Interviewer: A leucine on a loop, right after two consecutive lysines, marks this site on a putative transcriptional regulator from Clostridium. The binder is a nanobody, and both chains are numbered sequentially.

Target: MYGKIIKKLRKEKKLTQEDLAKLINFKSGSAIGMIEREERELNLEALNKLSEIFNVSIDYILGKTSEKFPGEIEETTKDLQTLIKSKLEKLPKDKKEKAIKDMMKILNDADK

Starting nanobody: EVQLVESGGGLVQAGGSLRLSCVASGITLGNYANAWYRQPPGNERDWVATIYRRFIAYADSVKGRFTVSRDNAKNTLYLQMNSLEPEDTATYYCWDSAEKIWGQGTLVTVSS

Predicted starting complex, target first:
């Protein structure tokens, strides 16, 4: 279960097994291969690093949820809303209105 | 055409510093992993450092002396090398994980 999920996440990020091994302080990409084939167990330290690198929950990696980061989307949305508000407040009125229109167009197009 | 072009190599005395650059063209750095490797004369290519988003890893032999960074606006990967030792003598190669390509390499020679 976790092996396929890790392989999928790694390929989505276009990381080789060697790249990922170096990022989580493993000696070689063969250790990643063993984990992906479930021939080697994951310890908590590796799980934490994988969760951070892939930006998904440990539960997602373990296959306990289909949601990559339950609750993080809400927190990220709050942070993004704060950042957007701050940047908009710094703009002249005409540029602020155009930026809002452009963002709304992007969101409306994505909803189709 | 996709290319990585390293520069900044040369001859330096032990204890000195060099900064290597790797300029990418045909691809955009920033979303995937990039790395520095080196090939000492007569030896295999050795891993030096990897950067992926905010995550950075170093080979034990260079920790504390080398710093990898990436300037996405200039589409350039850097390696700052301080406290150079003769054992750092090698051809240094830039690596891109997304396209799985190498640069041409730049020679660093550290004299005593």
């Amino acid at each position: 279960m976790y092996g396929k999920i890790i392989k999928k996440l790694r390929k989505e990020k276009k990381l080789t097994q060697e790249d990922l091994a170096k990022l989580i302080n493993f000696k070689s990409g063969s250790a990643i291969g063993m984990i992906e084939r479930e021939e080697r167990e994951l310890n908590l330290e590796a799980l934490n690093k994988l969760s951070e690198i892939f930006n998904v929950s440990i539960d997602y990696i373990l296959g306990k949820t289909s949601e990559k980061f339950p609750g993080e989307i809400e927190e990220t949305t709050k942070d993004l809303q704060t950042l957007i508000k701050s940047k908009l407040e710094k703009l002249p009125k005409d540029k602020k209105e155009k930026a809002i229109k452009d963002m709304m167009k992007i969101l409306n197009d994505a909803d189709k | 055409e996709v290319q990585l072009v390293e520069s900044g190599g040369g001859l330096v005395q032990a204890g000195g510093s060099l900064r290597l650059s790797c300029v990418a063209s045909g691809i955009t750095l920033g979303n995937y992993a990039n790395a520095w490797y080196r090939q000492p004369p007569g030896n295999e290519r050795d891993w030096v450092a990897t950067i992926y988003r905010r995550f950075i890893a170093y080979a034990d032999s260079v920790k504390g002396r080398f710093t990898v960074s990436r300037d996405n606006a200039k589409n350039t990967l850097y390696l700052q090398m301080n406290s150079l030792e003769p054992e750092d003598t090698a051809t240094y190669y830039c690596w891109d994980s997304a396209e799985k390509i190498w640069g041409q390499g730049t020679l660093v020679t550290v004299s005593s």

How do they meet?

Designer: The structures and binding effects are all computed, not measured, and may be mistaken. That leucine is the target's Leu15, which forms a hydrophobic patch with Leu23 and Ile53 from its helices. The binder covers it with Thr50, Tyr52 and Phe55 of CDR2. Its CDR1 faces the target's Lys13 and Lys14, while its CDR3 hydrogen-bonds to Asp19.

Interviewer: What does Tyr32Lys + Arg53Val + Phe55Asn do?

Designer: It is expected to hurt badly, leaving no reliable pose. The binder's Tyr32 originally rests against the target's two lysines, and Phe55 against Glu52 and Ile53. Adding positive charge and removing a ring probably outweighs any relief from taking Arg53 away from the target's Lys13.

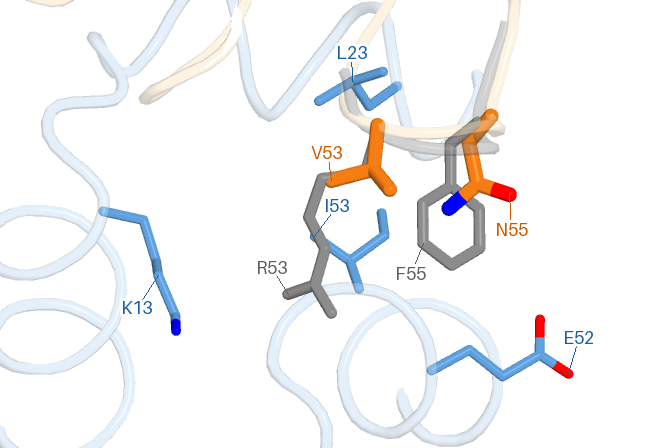
Phe55Asn and Arg53Val are overlaid on the earlier pose near target Lys13, Leu23, Glu52 and Ile53, with old side chains gray, new ones orange and target residues blue. Dashes in these pictures mark polar contacts in a single prediction; the text counts only contacts that most of the models share.

Interviewer: And Thr50Trp + Trp95Lys?

Designer: That variant is predicted to bind far worse, with no dependable placement. Tryptophan may be too bulky where the binder's Thr50 meets the target's Leu23, and the CDR3 edit replaces a hydrogen-bond partner of the target's Asp19.

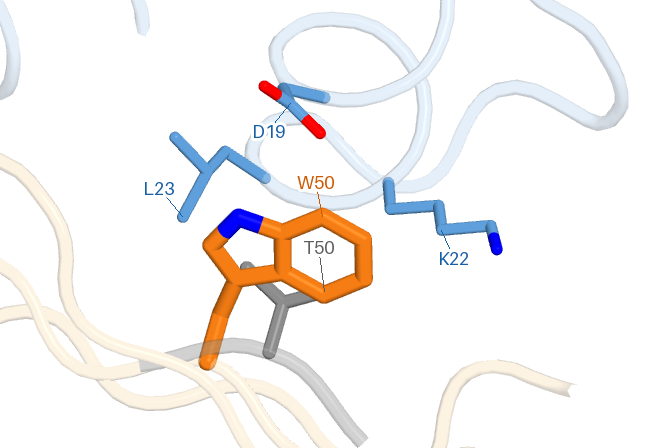
Thr50Trp is shown with target Asp19, Lys22 and Leu23.

Interviewer: What about Asn34Leu + Arg53Glu?

Designer: The pair is expected to enhance affinity and becomes the current lead. Neither new side chain holds a steady target contact, but losing the arginine plausibly relieves repulsion from the target's Lys13. Leu34 in CDR1 could also contribute indirectly. The binder's Ala33 gains packing on Asp19, while its Tyr32, Trp95 and Ala98 lose contacts with Lys13, Asp19 and Lys14, respectively.

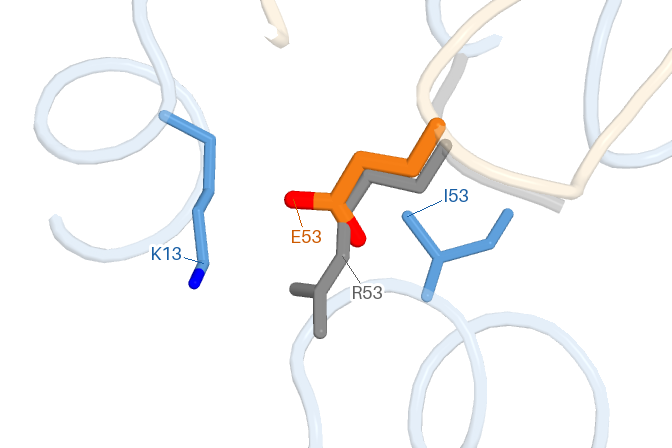
Arg53Glu is shown with target Lys13 and Ile53.

Interviewer: How does Tyr32Gly + Tyr52Phe + Glu99Asn compare?

Designer: It is computed to be favorable, so all three edits carry forward. Gly32 gives up the tyrosine's packing and hydrogen bond with the target's Lys14 and only grazes that loop. Phe52 keeps the contacts with the target's Lys13, Leu15, Leu23 and Ile53, and CDR3 position 99 still has no steady partner. The binder's Glu53 now forms a salt bridge with Lys13, perhaps because the smaller side chains let it settle closer.

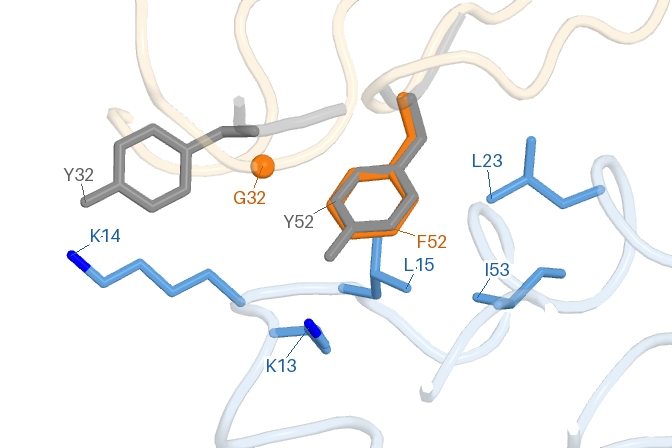
Tyr52Phe and Tyr32Gly are shown with target Lys13, Lys14, Leu15, Leu23 and Ile53.

Interviewer: What happens with Phe52Trp + Ala57Asp?

Designer: This is expected to be a much weaker binder, and its pose is uncertain. The larger ring may not fit where Phe52 sits. Aspartate also puts charge at a CDR2 position that skims the target's Lys22 and hydrophobic Leu23.

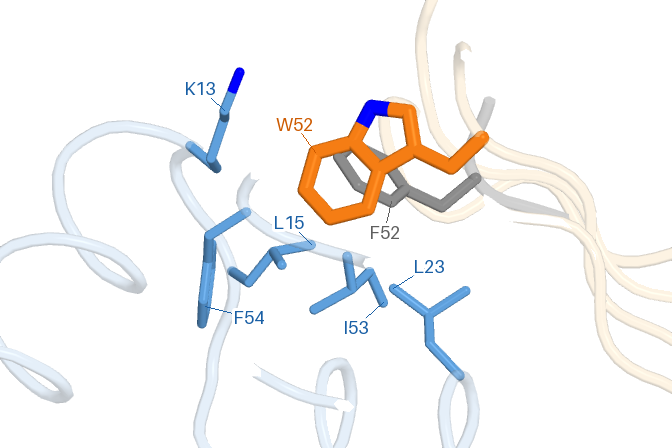
Phe52Trp is shown with target Lys13, Leu15, Leu23, Ile53 and Phe54.

Interviewer: And Thr50Lys + Phe55Leu?

Designer: Together they are expected to reduce affinity sharply, and no convincing complex emerges. Lysine brings charge against the target's Leu23, while leucine offers Glu52 and Ile53 less flat surface than the ring. Either could be responsible.

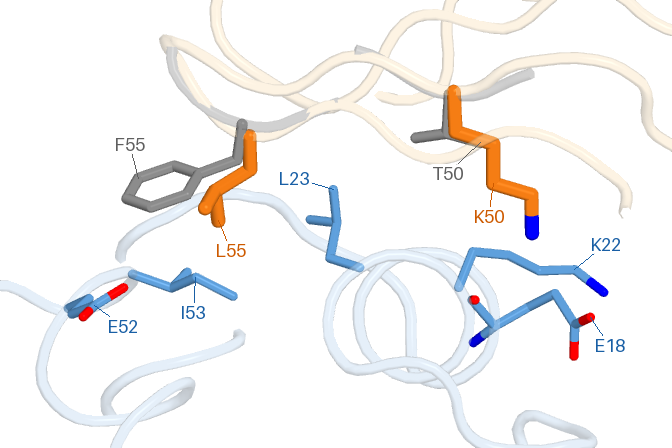
Thr50Lys and Phe55Leu are overlaid on the earlier pose near target Glu18, Lys22, Leu23, Glu52 and Ile53.

Interviewer: Where does Glu53Ser + Phe55Asn leave things?

Designer: It is predicted to bind worse than the current lead. Serine loses the salt bridge to the target's Lys13, and asparagine retains contact with Ile53 but not Glu52. Both losses probably matter.

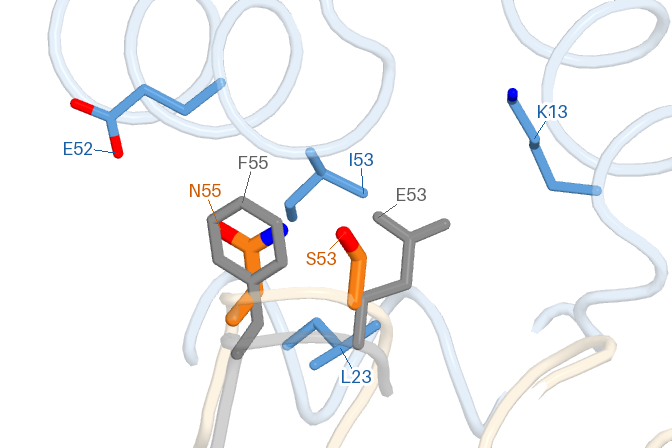
Phe55Asn and Glu53Ser are shown with target Lys13, Leu23, Glu52 and Ile53.

Interviewer: What of Gly32Ile + Thr50Glu?

Designer: The combination is computed to be strongly unfavorable, without a trustworthy pose. Isoleucine may crowd the lysine loop that Gly32 brushes. Glutamate would press a charge against the target's Leu23, near the equally negative Asp19.

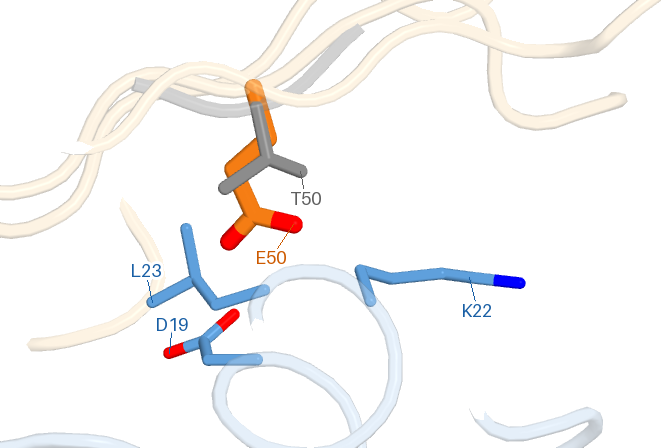
Thr50Glu is overlaid on the earlier pose near target Asp19, Lys22 and Leu23.

Interviewer: How about Phe52Tyr + Phe55Leu?

Designer: That trial is expected to hurt greatly. Both side chains keep the same target partners, yet the binder's Glu53 loses its salt bridge to Lys13. Tyrosine occupies position 52 in the earlier leads, which also lack that bridge, so its hydroxyl may interfere. The contacts alone hardly explain so large a drop.

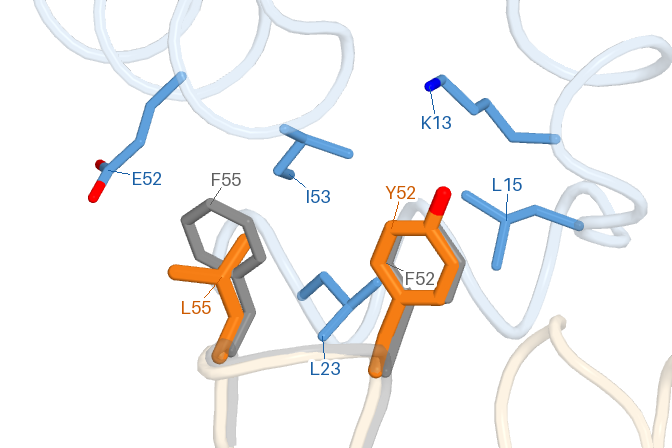
Phe52Tyr and Phe55Leu are shown with target Lys13, Leu15, Leu23, Glu52 and Ile53.

Interviewer: And Asn31Thr + Gly32Asn + Lys100Gly?

Designer: These are expected to reduce affinity. In CDR1, position 31 goes from brushing both target lysines to brushing only Lys13, and position 32 loses its light contact with that loop. In CDR3, glycine gives up a faint touch on the target's Thr16. The small losses may add up.

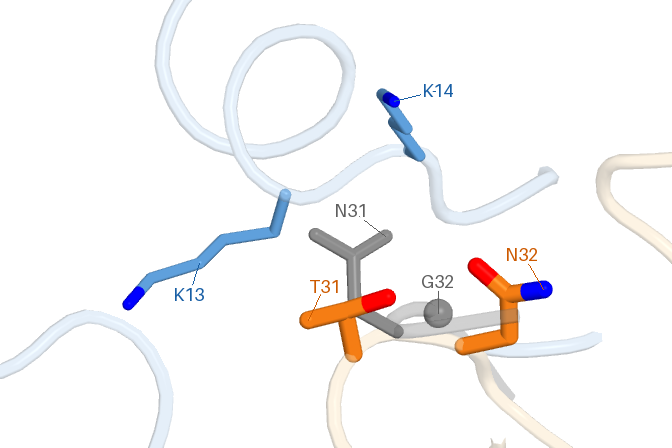
Asn31Thr and Gly32Asn are shown with target Lys13 and Lys14.

Interviewer: What comes of Arg54Asn + Ala98Asp + Lys100His?

Designer: The variant is predicted to bind much worse, with its placement unresolved. The binder's Arg54, in CDR2, and Lys100 only graze the target's Glu52 and Thr16, while Ala98 in this lead lies against Lys14. Aspartate might seem to suit a lysine, so the cause is unclear, though it may not fit there.

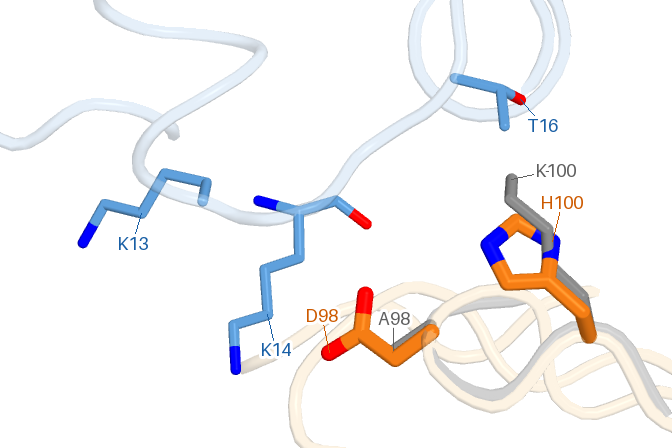
Lys100His and Ala98Asp are overlaid on the earlier pose near target Lys13, Lys14 and Thr16.

Interviewer: What does Asn31Asp + Ile56Thr bring?

Designer: It is expected to help, and this becomes the current lead. Where asparagine only skims the target's lysines, the similarly shaped Asp31 packs against Lys14 and forms a salt bridge with it. That is the likely gain, since CDR2 position 56 has no steady target contact before or after, though the edits are not tested separately.

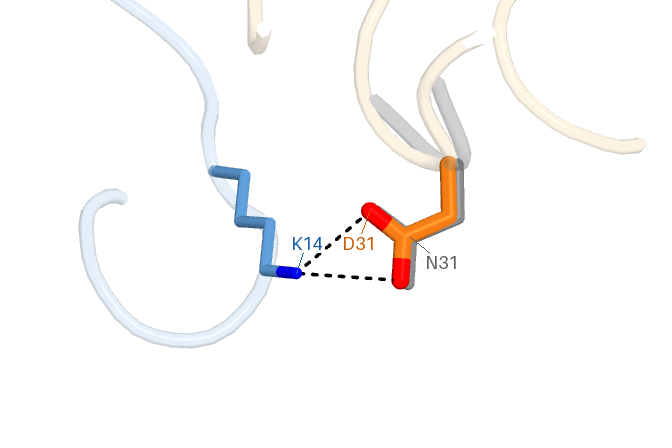
Asn31Asp is shown with target Lys14.

Interviewer: And Ala33Glu + Ser97Ala?

Designer: The pair is computed to be highly unfavorable and yields no credible pose. Both binder positions face the target's Asp19. Glutamate would replace a small packing group with a repelling charge, and alanine lacks the serine's hydrogen-bonding hydroxyl.

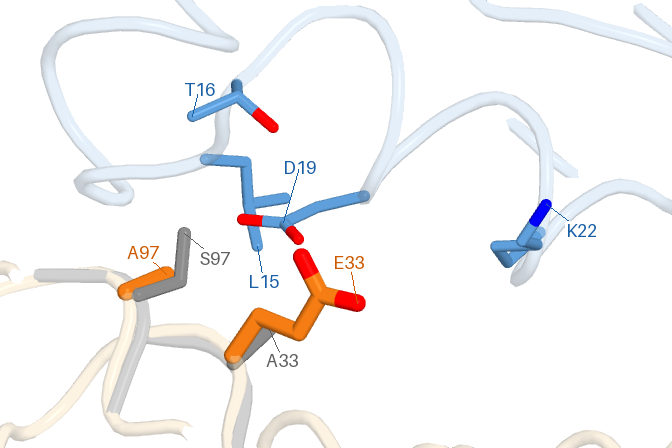
Ala33Glu and Ser97Ala are overlaid on the earlier pose near target Leu15, Thr16, Asp19 and Lys22.

Interviewer: How does Gly32Tyr + Phe55Asp + Asn99Arg fare?

Designer: It is expected to be a far weaker binder, with no clear docking position. Aspartate replaces the ring on the target's Ile53 and would likely repel Glu52. Tyrosine is accommodated at position 32 in earlier leads and Asn99 has no steady partner, so the aspartate is the main suspect.

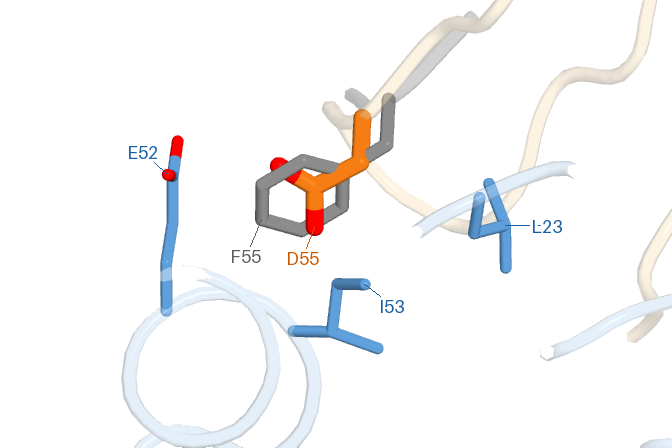
Phe55Asp is shown with target Leu23, Glu52 and Ile53.

Interviewer: What about Asp31Glu + Lys100Leu?

Designer: Those edits are expected to hurt severely, and the modelled pose changes. Glu31 loses the aspartate's packing and salt bridge with the target's Lys14. Position 100 leaves the target's Thr16, and its leucine settles on Ile73 and Glu74. Retaining the negative charge is apparently not enough, although leucine may be driving the shift.

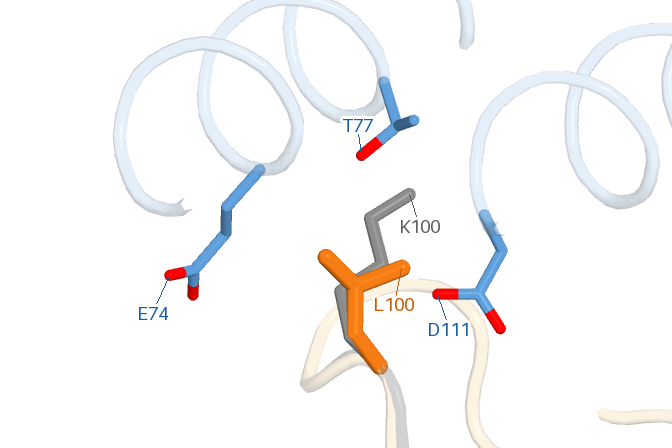
Lys100Leu is shown near target Glu74, Thr77 and Asp111, with the old binder overlaid on the new pose.

Interviewer: And Gly32Thr + Ser97Tyr?

Designer: Binding is predicted to be much worse, and the pose is in doubt. Threonine adds a branched side chain beside the target's lysine loop, and tyrosine is probably too long to reproduce the serine's hydrogen bond to Asp19.

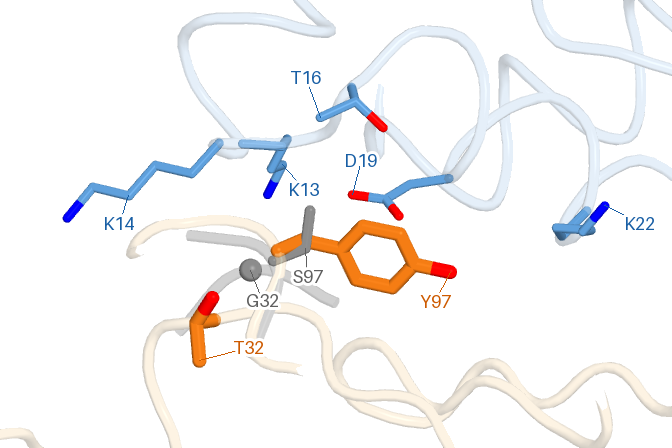
Ser97Tyr and Gly32Thr are overlaid on the earlier pose near target Lys13, Lys14, Thr16, Asp19 and Lys22.

Interviewer: What does Gly32Ala + Phe52Ile do?

Designer: It is expected to reduce affinity greatly, leaving no well-defined complex. Isoleucine is hydrophobic but may not span the target's Lys13, Leu15, Leu23 and Ile53 as the ring does. Alanine might also restrict CDR1 where glycine skims the target.

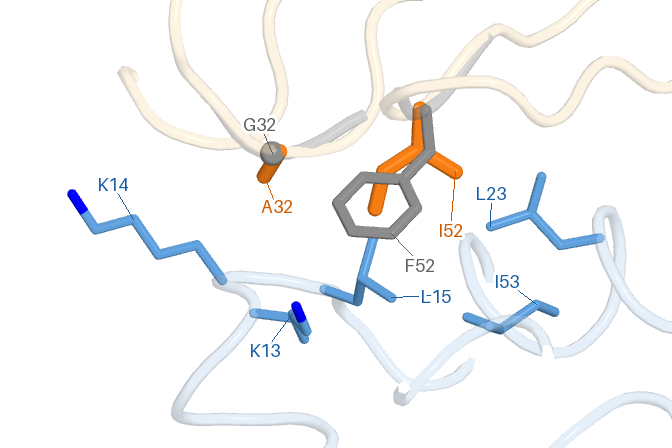
Phe52Ile and Gly32Ala are overlaid on the earlier pose near target Lys13, Lys14, Leu15, Leu23 and Ile53.

Interviewer: Which design comes out best overall?

Designer: The one carrying Asn31Asp + Tyr32Gly + Asn34Leu + Tyr52Phe + Arg53Glu + Ile56Thr + Glu99Asn. It is predicted to bind far better than the start, with a confidently modelled interface.

Its sequence is: EVQLVESGGGLVQAGGSLRLSCVASGITLGDGALAWYRQPPGNERDWVATIFERFTAYADSVKGRFTVSRDNAKNTLYLQMNSLEPEDTATYYCWDSANKIWGQGTLVTVSS

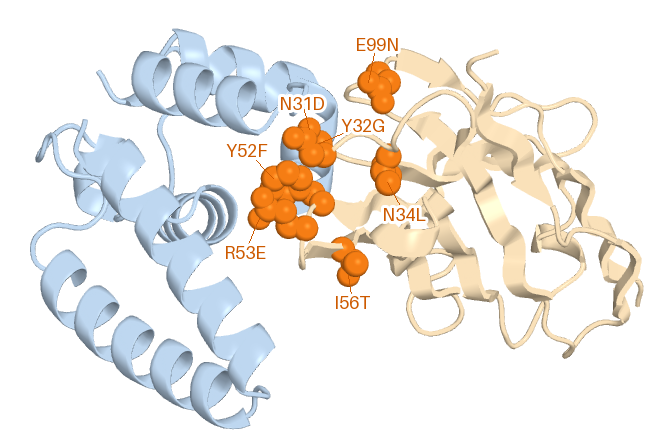
The whole final complex is shown with the target pale blue, the binder pale orange and side chains that differ from the start as orange spheres.

Interviewer: So what does this target want from a binder?

Designer: The predictions favor aromatic packing flanked by well-placed acids. The binder's Phe52 and Phe55 cover the target's hydrophobic patch, with compact, uncharged Thr50 on Leu23 and framework Trp47 on Lys22. Its Asp31 and Glu53 pair with the target's Lys14 and Lys13. Small side chains complete the fit: Gly32 beside the lysine loop, Ala98 on Lys14, and Ala33 and hydrogen-bonding Ser97 at Asp19.

Because the edits come in groups, individual contributions remain inferences. Still, the predictions argue against positive charge facing the target's lysines, acids crowding its Asp19 or Glu52, bulk or charge at binder position 50, and replacing either CDR2 phenylalanine.